The binder covered a patch of β-strands and adjoining loops on type II secretion system protein N from Yersinia bercovieri, a surface that mixes hydrophobic side chains with polar and charged ones. The structures and binding effects described here, however plausible, were computed rather than measured.

Target sequence: IKKMMLFSQKRFDDNSKDIVNVIDNNANYPIYTSEVRLVGILEHTDETKSIAILQSNGRQKSYFIHDEISDGTTIVKILTDKIILNKKGSYFLLRIL

Starting design, an 85-residue minibinder: QKRIEDFEVPGGLHLRFRFDELSDDRSTATITISANGKSSTLPLRASSAEEAVKLMRLIVDGFENGDPDGARILTALLSDEEEEQ

Folding the sequences together gives this model.
Amino acid sequence: IKKMMLFSQKRFDDNSKDIVNVIDNNANYPIYTSEVRLVGILEHTDETKSIAILQSNGRQKSYFIHDEISDGTTIVKILTDKIILNKKGSYFLLRIL
Amino acid sequence: QKRIEDFEVPGGLHLRFRFDELSDDRSTATITISANGKSSTLPLRASSAEEAVKLMRLIVDGFENGDPDGARILTALLSDEEEEQ
């Protein structure tokens, strides 16, 4: 067990998980522009069980956190009315609209 | 005035959707899945009341017809029973 995960931050530089959590909550990321729309969210207290429902080409699909919605684009946060995507190393925001 | 929609779906499951009447541009609702005396309740958010009704139909259809999206939703909802009230 890595008891001192704060100390193992020497490899992550103390920012790998805390910064990810903070940035995801206070995101100023650019808006994800594509033909995909976020149409709904089932929010769970355990984020790994939350579901984002996206519409593309007239079809709706459900996704969990870390699922890939397209080549190189994954969901990294599912929040109350938005999701955060990682597209090839860059973070983007997609709101329910 | 409140909107509650109840569905009996295969597997002895009961789905209850409760839609909030005080939502502005964005609709909020809750879904409660009940089986064998256990239940789980999750918030459902959508861009409008119309979208919330569409999501309700997607969820219900998935349970009734074995749609993969319904199965994913069922798995997520039933697996969070440790936080029930």

With the binder mutations p.Ser47Ile and p.Glu83Tyr, the modelled complex seemed more loosely bound than the start. Both positions lay in loops, where Ser47 had rested against target Ile96 and Leu97 and Glu83 had no steady partner. The variant could not be placed reliably on the target, and neither mutation could be blamed alone.

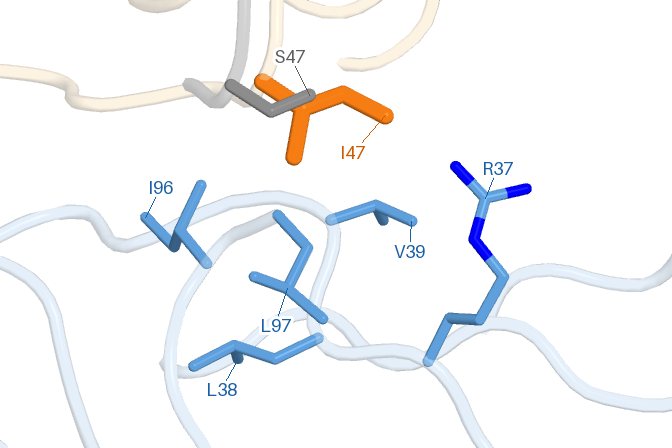
The p.Ser47Ile site, with the old side chain in gray, the new one in orange, and target residues including Val39, Ile96 and Leu97 in blue. The close-ups each come from a single predicted structure, whose polar contacts are dashed; the description keeps to bonds found in a majority of the models.

The p.Arg45Leu mutation rendered the binder stickier toward the target in the prediction, and was carried forward. On the binder's fourth strand, Arg45 had made a backbone hydrogen bond with target Ile41 and lain against Thr80 and Asp81. Leucine kept the bond and the Asp81 contact while exchanging Thr80 for target Ile96. Arginine had formed no salt bridge here, so a compact hydrophobic side chain probably made better use of the space.

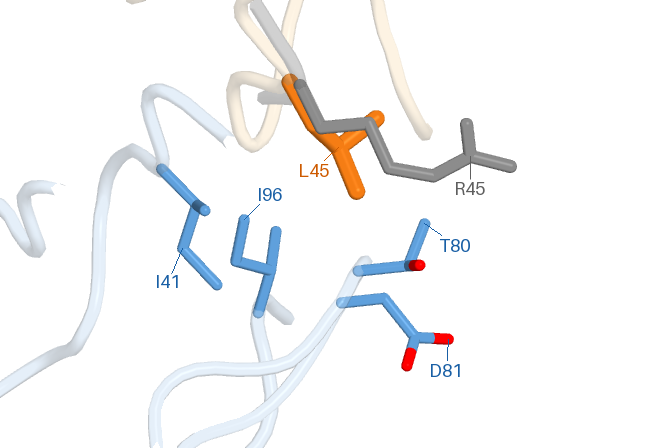
The p.Arg45Leu site with target Ile41, Thr80, Asp81 and Ile96.

Next came p.Leu77Met, which left predicted binding about the same and was not kept. Leu77, in the binder's second helix, had only grazed target His44 and Lys49, and methionine found no lasting contact. Binder Asp80 lost its packing and salt bridge with target Lys49, apparently at little cost.

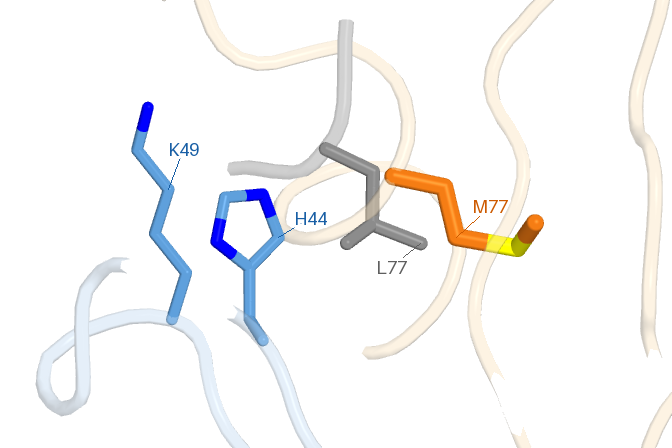
The p.Leu77Met site with target His44 and Lys49.

In this binder, p.Arg72Gln reduced predicted binding. From the second helix, Arg72 had lain against target Phe64 and formed a salt bridge with Asp67. Glutamine is shorter and neutral, so losing the charge pair was a likely cause, although the variant gave no dependable model of the complex.

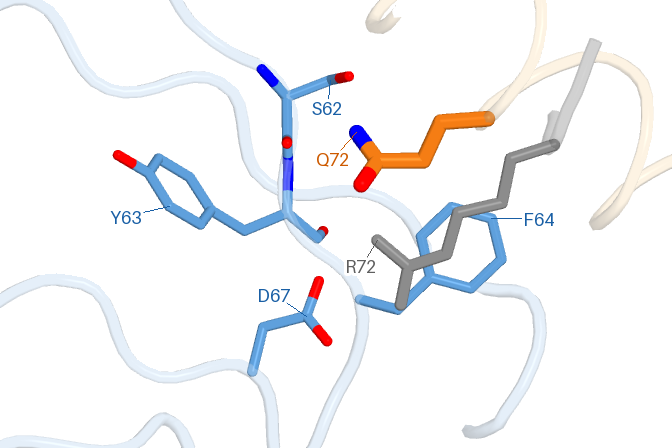
The p.Arg72Gln variant laid onto the earlier design's pose, with target Ser62, Phe64 and Asp67.

Engineered into the best design so far, p.Leu45Asp and p.Ile59Val greatly loosened predicted binding. Binder Leu45 had packed against target Asp81 and Ile96, and Ile59, in the first helix, against target Leu42. No clear binding mode emerged. Aspartate may have been repelled by target Asp81, and the shorter valine may have lost packing, but the two effects were not separated.

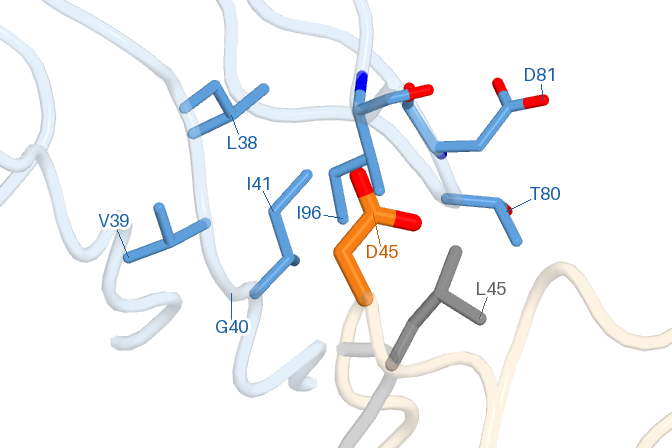
The p.Leu45Asp site, with the variant laid onto the earlier design's pose beside target Ile41, Asp81 and Ile96.

With p.Ser79Lys, the modelled complex seemed about as tightly bound, and the mutation was not retained. Ser79, in the binder's second helix, had no steady target contact at this stage, and lysine merely brushed target Lys49. Binder Asp80 stopped packing against that same residue, with little apparent consequence.

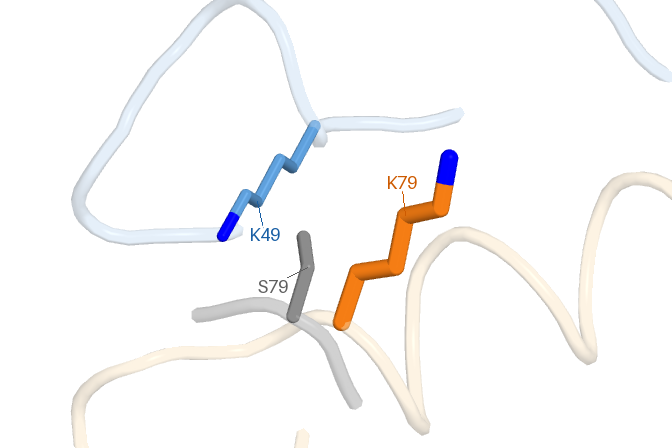
The p.Ser79Lys site with target Lys49.

The p.Leu42His mutation made the binder stickier in the prediction and joined the best design so far. Both the old and new side chains, on the fourth strand, lay against target His44, but the binder shifted. Its Asp69 gained packing with target Lys61, its Ile73 with target Ser62, and its Ser79 backbone a hydrogen bond to target Lys49. Contacts from binder Leu55 to target Val39 and from binder Asp80 to target Lys49 disappeared. A polar ring may have suited target His44 better, or the benefit may have come from the repositioning.

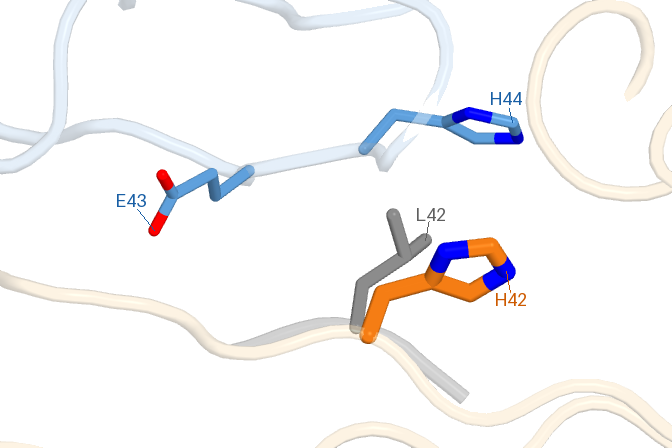
The p.Leu42His site, with the old binder laid onto the new pose beside target Glu43 and His44.

The next mutation was p.Leu58Lys. It helped predicted binding and was kept. In the binder's first helix, Leu58 had scarcely reached target Gln60, whereas lysine settled against it. A long, flexible side chain with a charged tip plausibly suited this polar neighbour. The binder shifted again, and its Ser79 gave up hydrogen bonding to target Lys49.

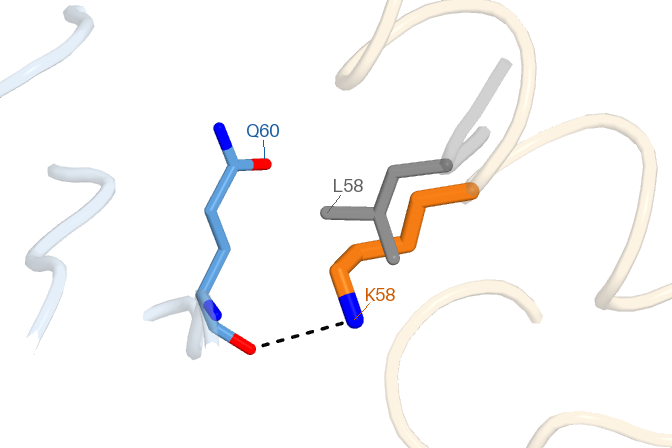
The p.Leu58Lys site with target Gln60.

In this binder, p.Leu45Tyr sharply reduced predicted binding. The backbone hydrogen bond to target Ile41 survived, but tyrosine lay against target Thr80 instead of Asp81 and Ile96. A new contact between binder Ser47 and target Leu97 did not compensate. Like the original arginine, tyrosine missed target Ile96, which suggested that leucine's size and shape fitted this site better than a larger side chain.

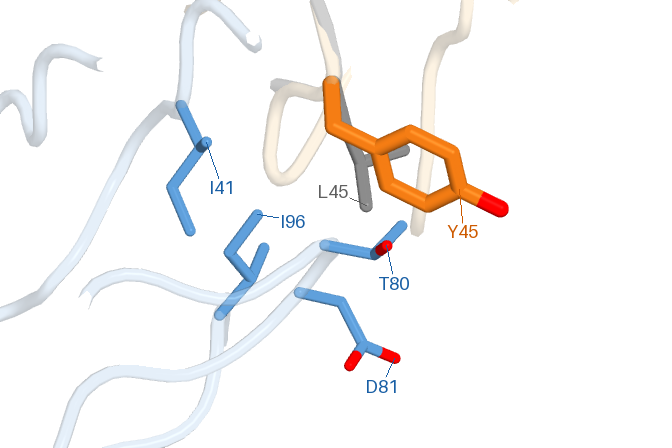
The p.Leu45Tyr site with target Ile41, Thr80, Asp81 and Ile96.

Introduced together into the best design so far, p.Leu77Glu and p.Asp80Ser loosened predicted binding by a wide margin. In the second helix, Leu77 had only skimmed target Ile51, while Asp80 had packed against target His44 and hydrogen-bonded to it. The variant's position on the target was uncertain. Serine may have been too short to keep that bond, or glutamate unwelcome near hydrophobic Ile51, and either could have contributed.

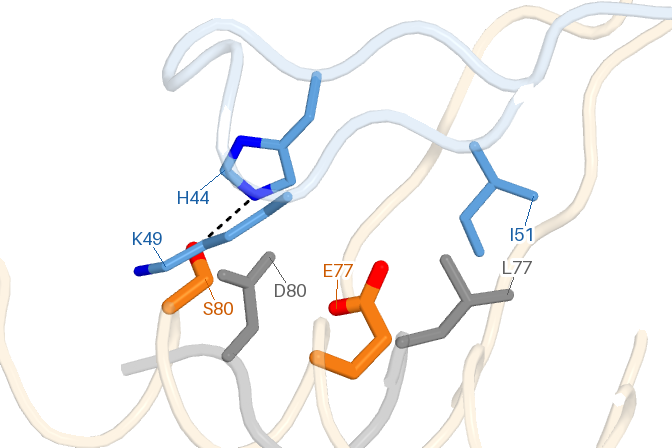
The p.Asp80Ser and p.Leu77Glu sites with target His44, Lys49 and Ile51.

With p.Arg72Ile, the modelled complex seemed far more loosely bound. Binder Arg72 had by now combined a hydrogen bond to the backbone of target Ser62 with its Phe64 packing and Asp67 salt bridge. Isoleucine retained only a glancing contact with Phe64. Together with the glutamine variant, this pointed to a need for arginine's reach and charged, hydrogen-bonding tip.

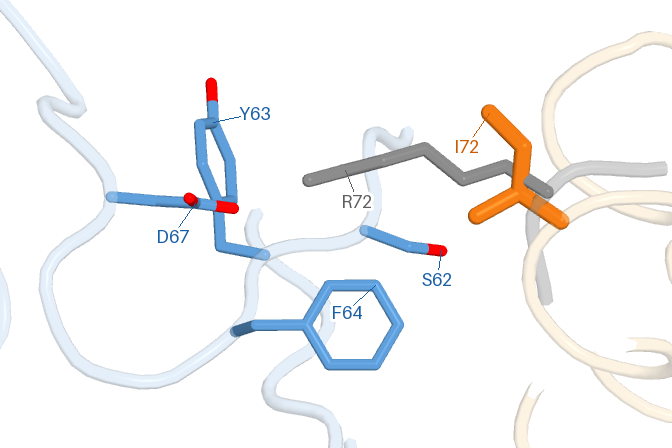
The p.Arg72Ile site with target Ser62, Phe64 and Asp67.

The pair p.Arg72Trp and p.Ile73Val rendered the binder much less sticky in the prediction. Tryptophan spread over target Ser62, Tyr63 and Phe64, but without arginine's salt bridge or hydrogen bond. Beside it on the helix, valine touched target Ile51 where isoleucine had touched Ser62. Binder Asp69 also lost its hydrogen bonds to target Ser62. Aromatic packing seemed a poor replacement for this polar network, though valine may have shared responsibility.

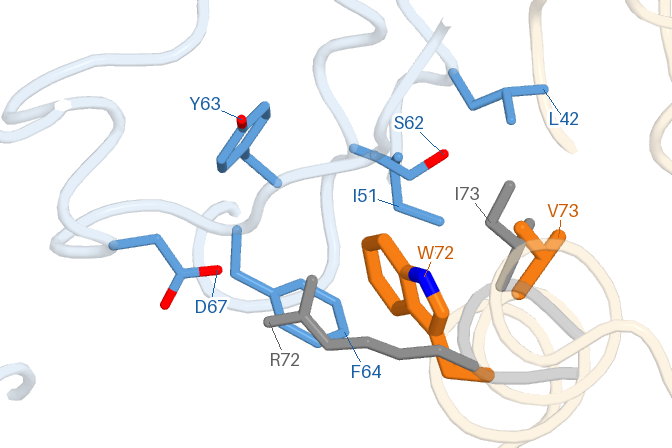
The p.Arg72Trp and p.Ile73Val sites with target Ile51, Ser62, Tyr63, Phe64 and Asp67.

Then came p.Ile31Gln, which hurt predicted binding severely. Ile31, on the binder's third strand, had rested against target Leu42, and the variant yielded no trustworthy arrangement of the two proteins. A polar amide would be a poor partner for leucine and might also have disturbed the binder's own hydrophobic packing.

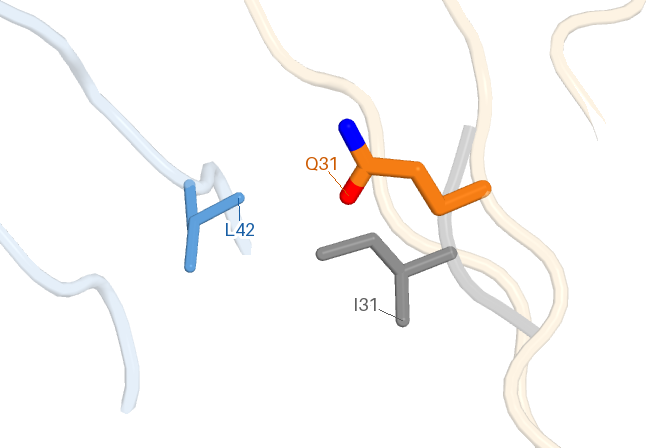
The p.Ile31Gln site with target Leu42.

In this binder, p.Leu55Ile and p.Ala76Met boosted predicted binding, and both were carried forward. Position 55, in the first helix, stayed against target Ile53. In the second helix, Ala76 had reached only target Phe64, while methionine extended to Lys49 and Ile51 as well. Binder Ser79 regained a hydrogen bond to target Lys49, although binder Ile31 lost touch with target Leu42, and binder Pro43 lost its backbone bond and packing with target Glu43. Methionine plausibly filled space that alanine had left empty, but neither mutation was tested alone.

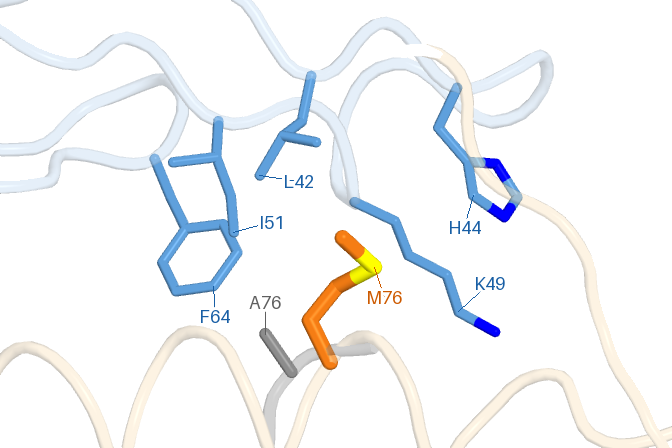
The p.Ala76Met site with target residues including Lys49, Ile51 and Phe64.

Built into the best design so far, p.Ile59Tyr loosened predicted binding. Binder Ile59 no longer had a steady target contact, and tyrosine added a hydrogen bond to target Ser62. Binder Ile31, His42 and Pro43 also recovered contacts with target Leu42, His44 and Glu43, respectively. However, binder Asp69 lost its packing against target Lys61 and Ser62 and its bond to the Ser62 side chain. Tyrosine may have displaced a more useful partner for that serine.

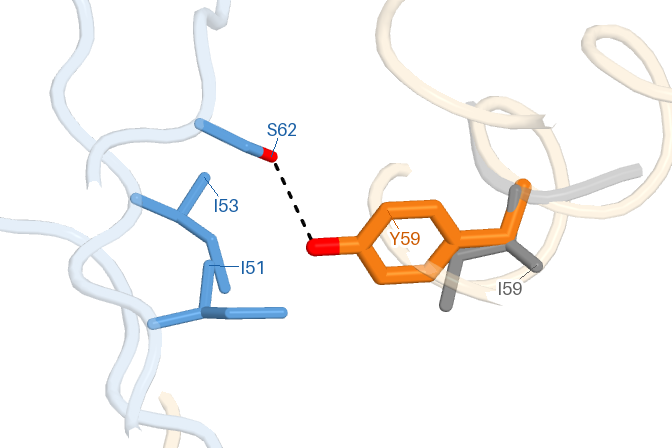
The p.Ile59Tyr site, with the old binder laid onto the new pose beside target Ile51, Ile53 and Ser62.

With p.Thr41Val, the modelled complex seemed more loosely bound. Neither side chain at this fourth-strand position made steady contact with the target. The hydrogen bond from binder Ser79 to target Lys49 was lost, but an earlier improvement had lost it too, so the contacts did not clearly explain the result.

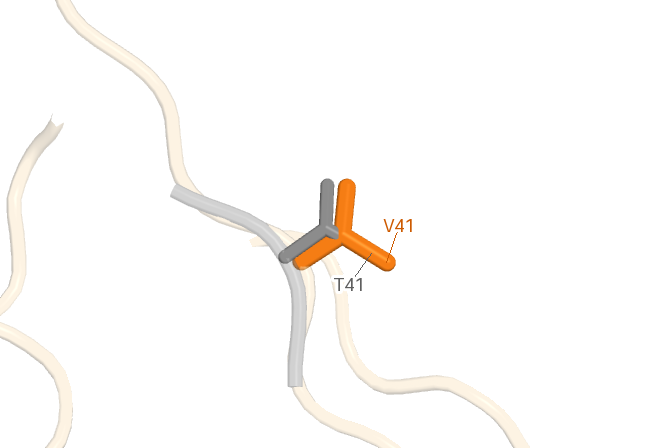
The p.Thr41Val site, with no target residue close enough to be drawn.

The best design overall carried p.Leu42His, p.Arg45Leu, p.Leu55Ile, p.Leu58Lys and p.Ala76Met. It was predicted to bind far better than the start, and its interface was modelled with confidence.

Final sequence: QKRIEDFEVPGGLHLRFRFDELSDDRSTATITISANGKSSTHPLLASSAEEAVKIMRKIVDGFENGDPDGARILTMLLSDEEEEQ

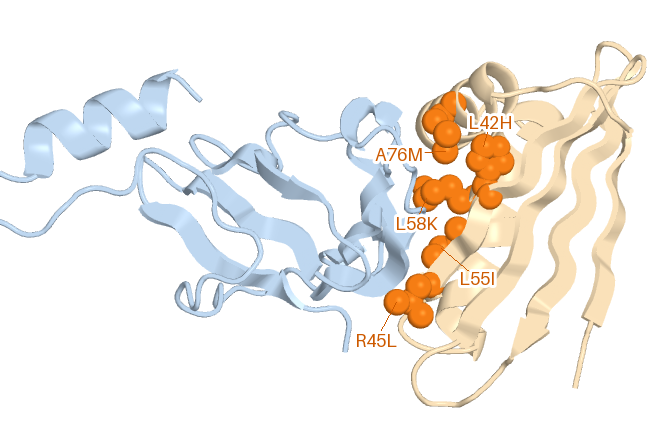
The whole final complex, with the target in pale blue, the binder in pale orange and the side chains that differ from the start as orange spheres.

The predictions favored a binder that hydrogen-bonded its backbone, at positions 45 and 47, to that of target Ile41 and Val39 and covered the nearby hydrophobic surface. Leucine did best at binder position 45, where it reached target Ile96. Binder Leu44, Ile55, Ile73 and Met76 supplied nonpolar side chains for target Leu42, Ile53, Ile51 and Phe64.

Around that surface, they favored polar partners. Binder Arg72 had the clearest support, linking target Ser62, Phe64 and Asp67, with binder Asp69 also holding Ser62. Histidine was preferred to leucine at binder position 42, as was lysine at 58, beside target Gln60. In the final model, binder Arg26, Glu51 and Asp80 formed salt bridges with target Asp81, Arg37 and Lys49, respectively, though none was mutated alone.

The predictions argued against replacing binder Arg72, placing tyrosine at 45 or 59, or introducing glutamine at 31 or valine at 41. Acidic residues at 45 or 77, serine at 80 and isoleucine at 47 were also suspect, but only on the evidence of paired mutations.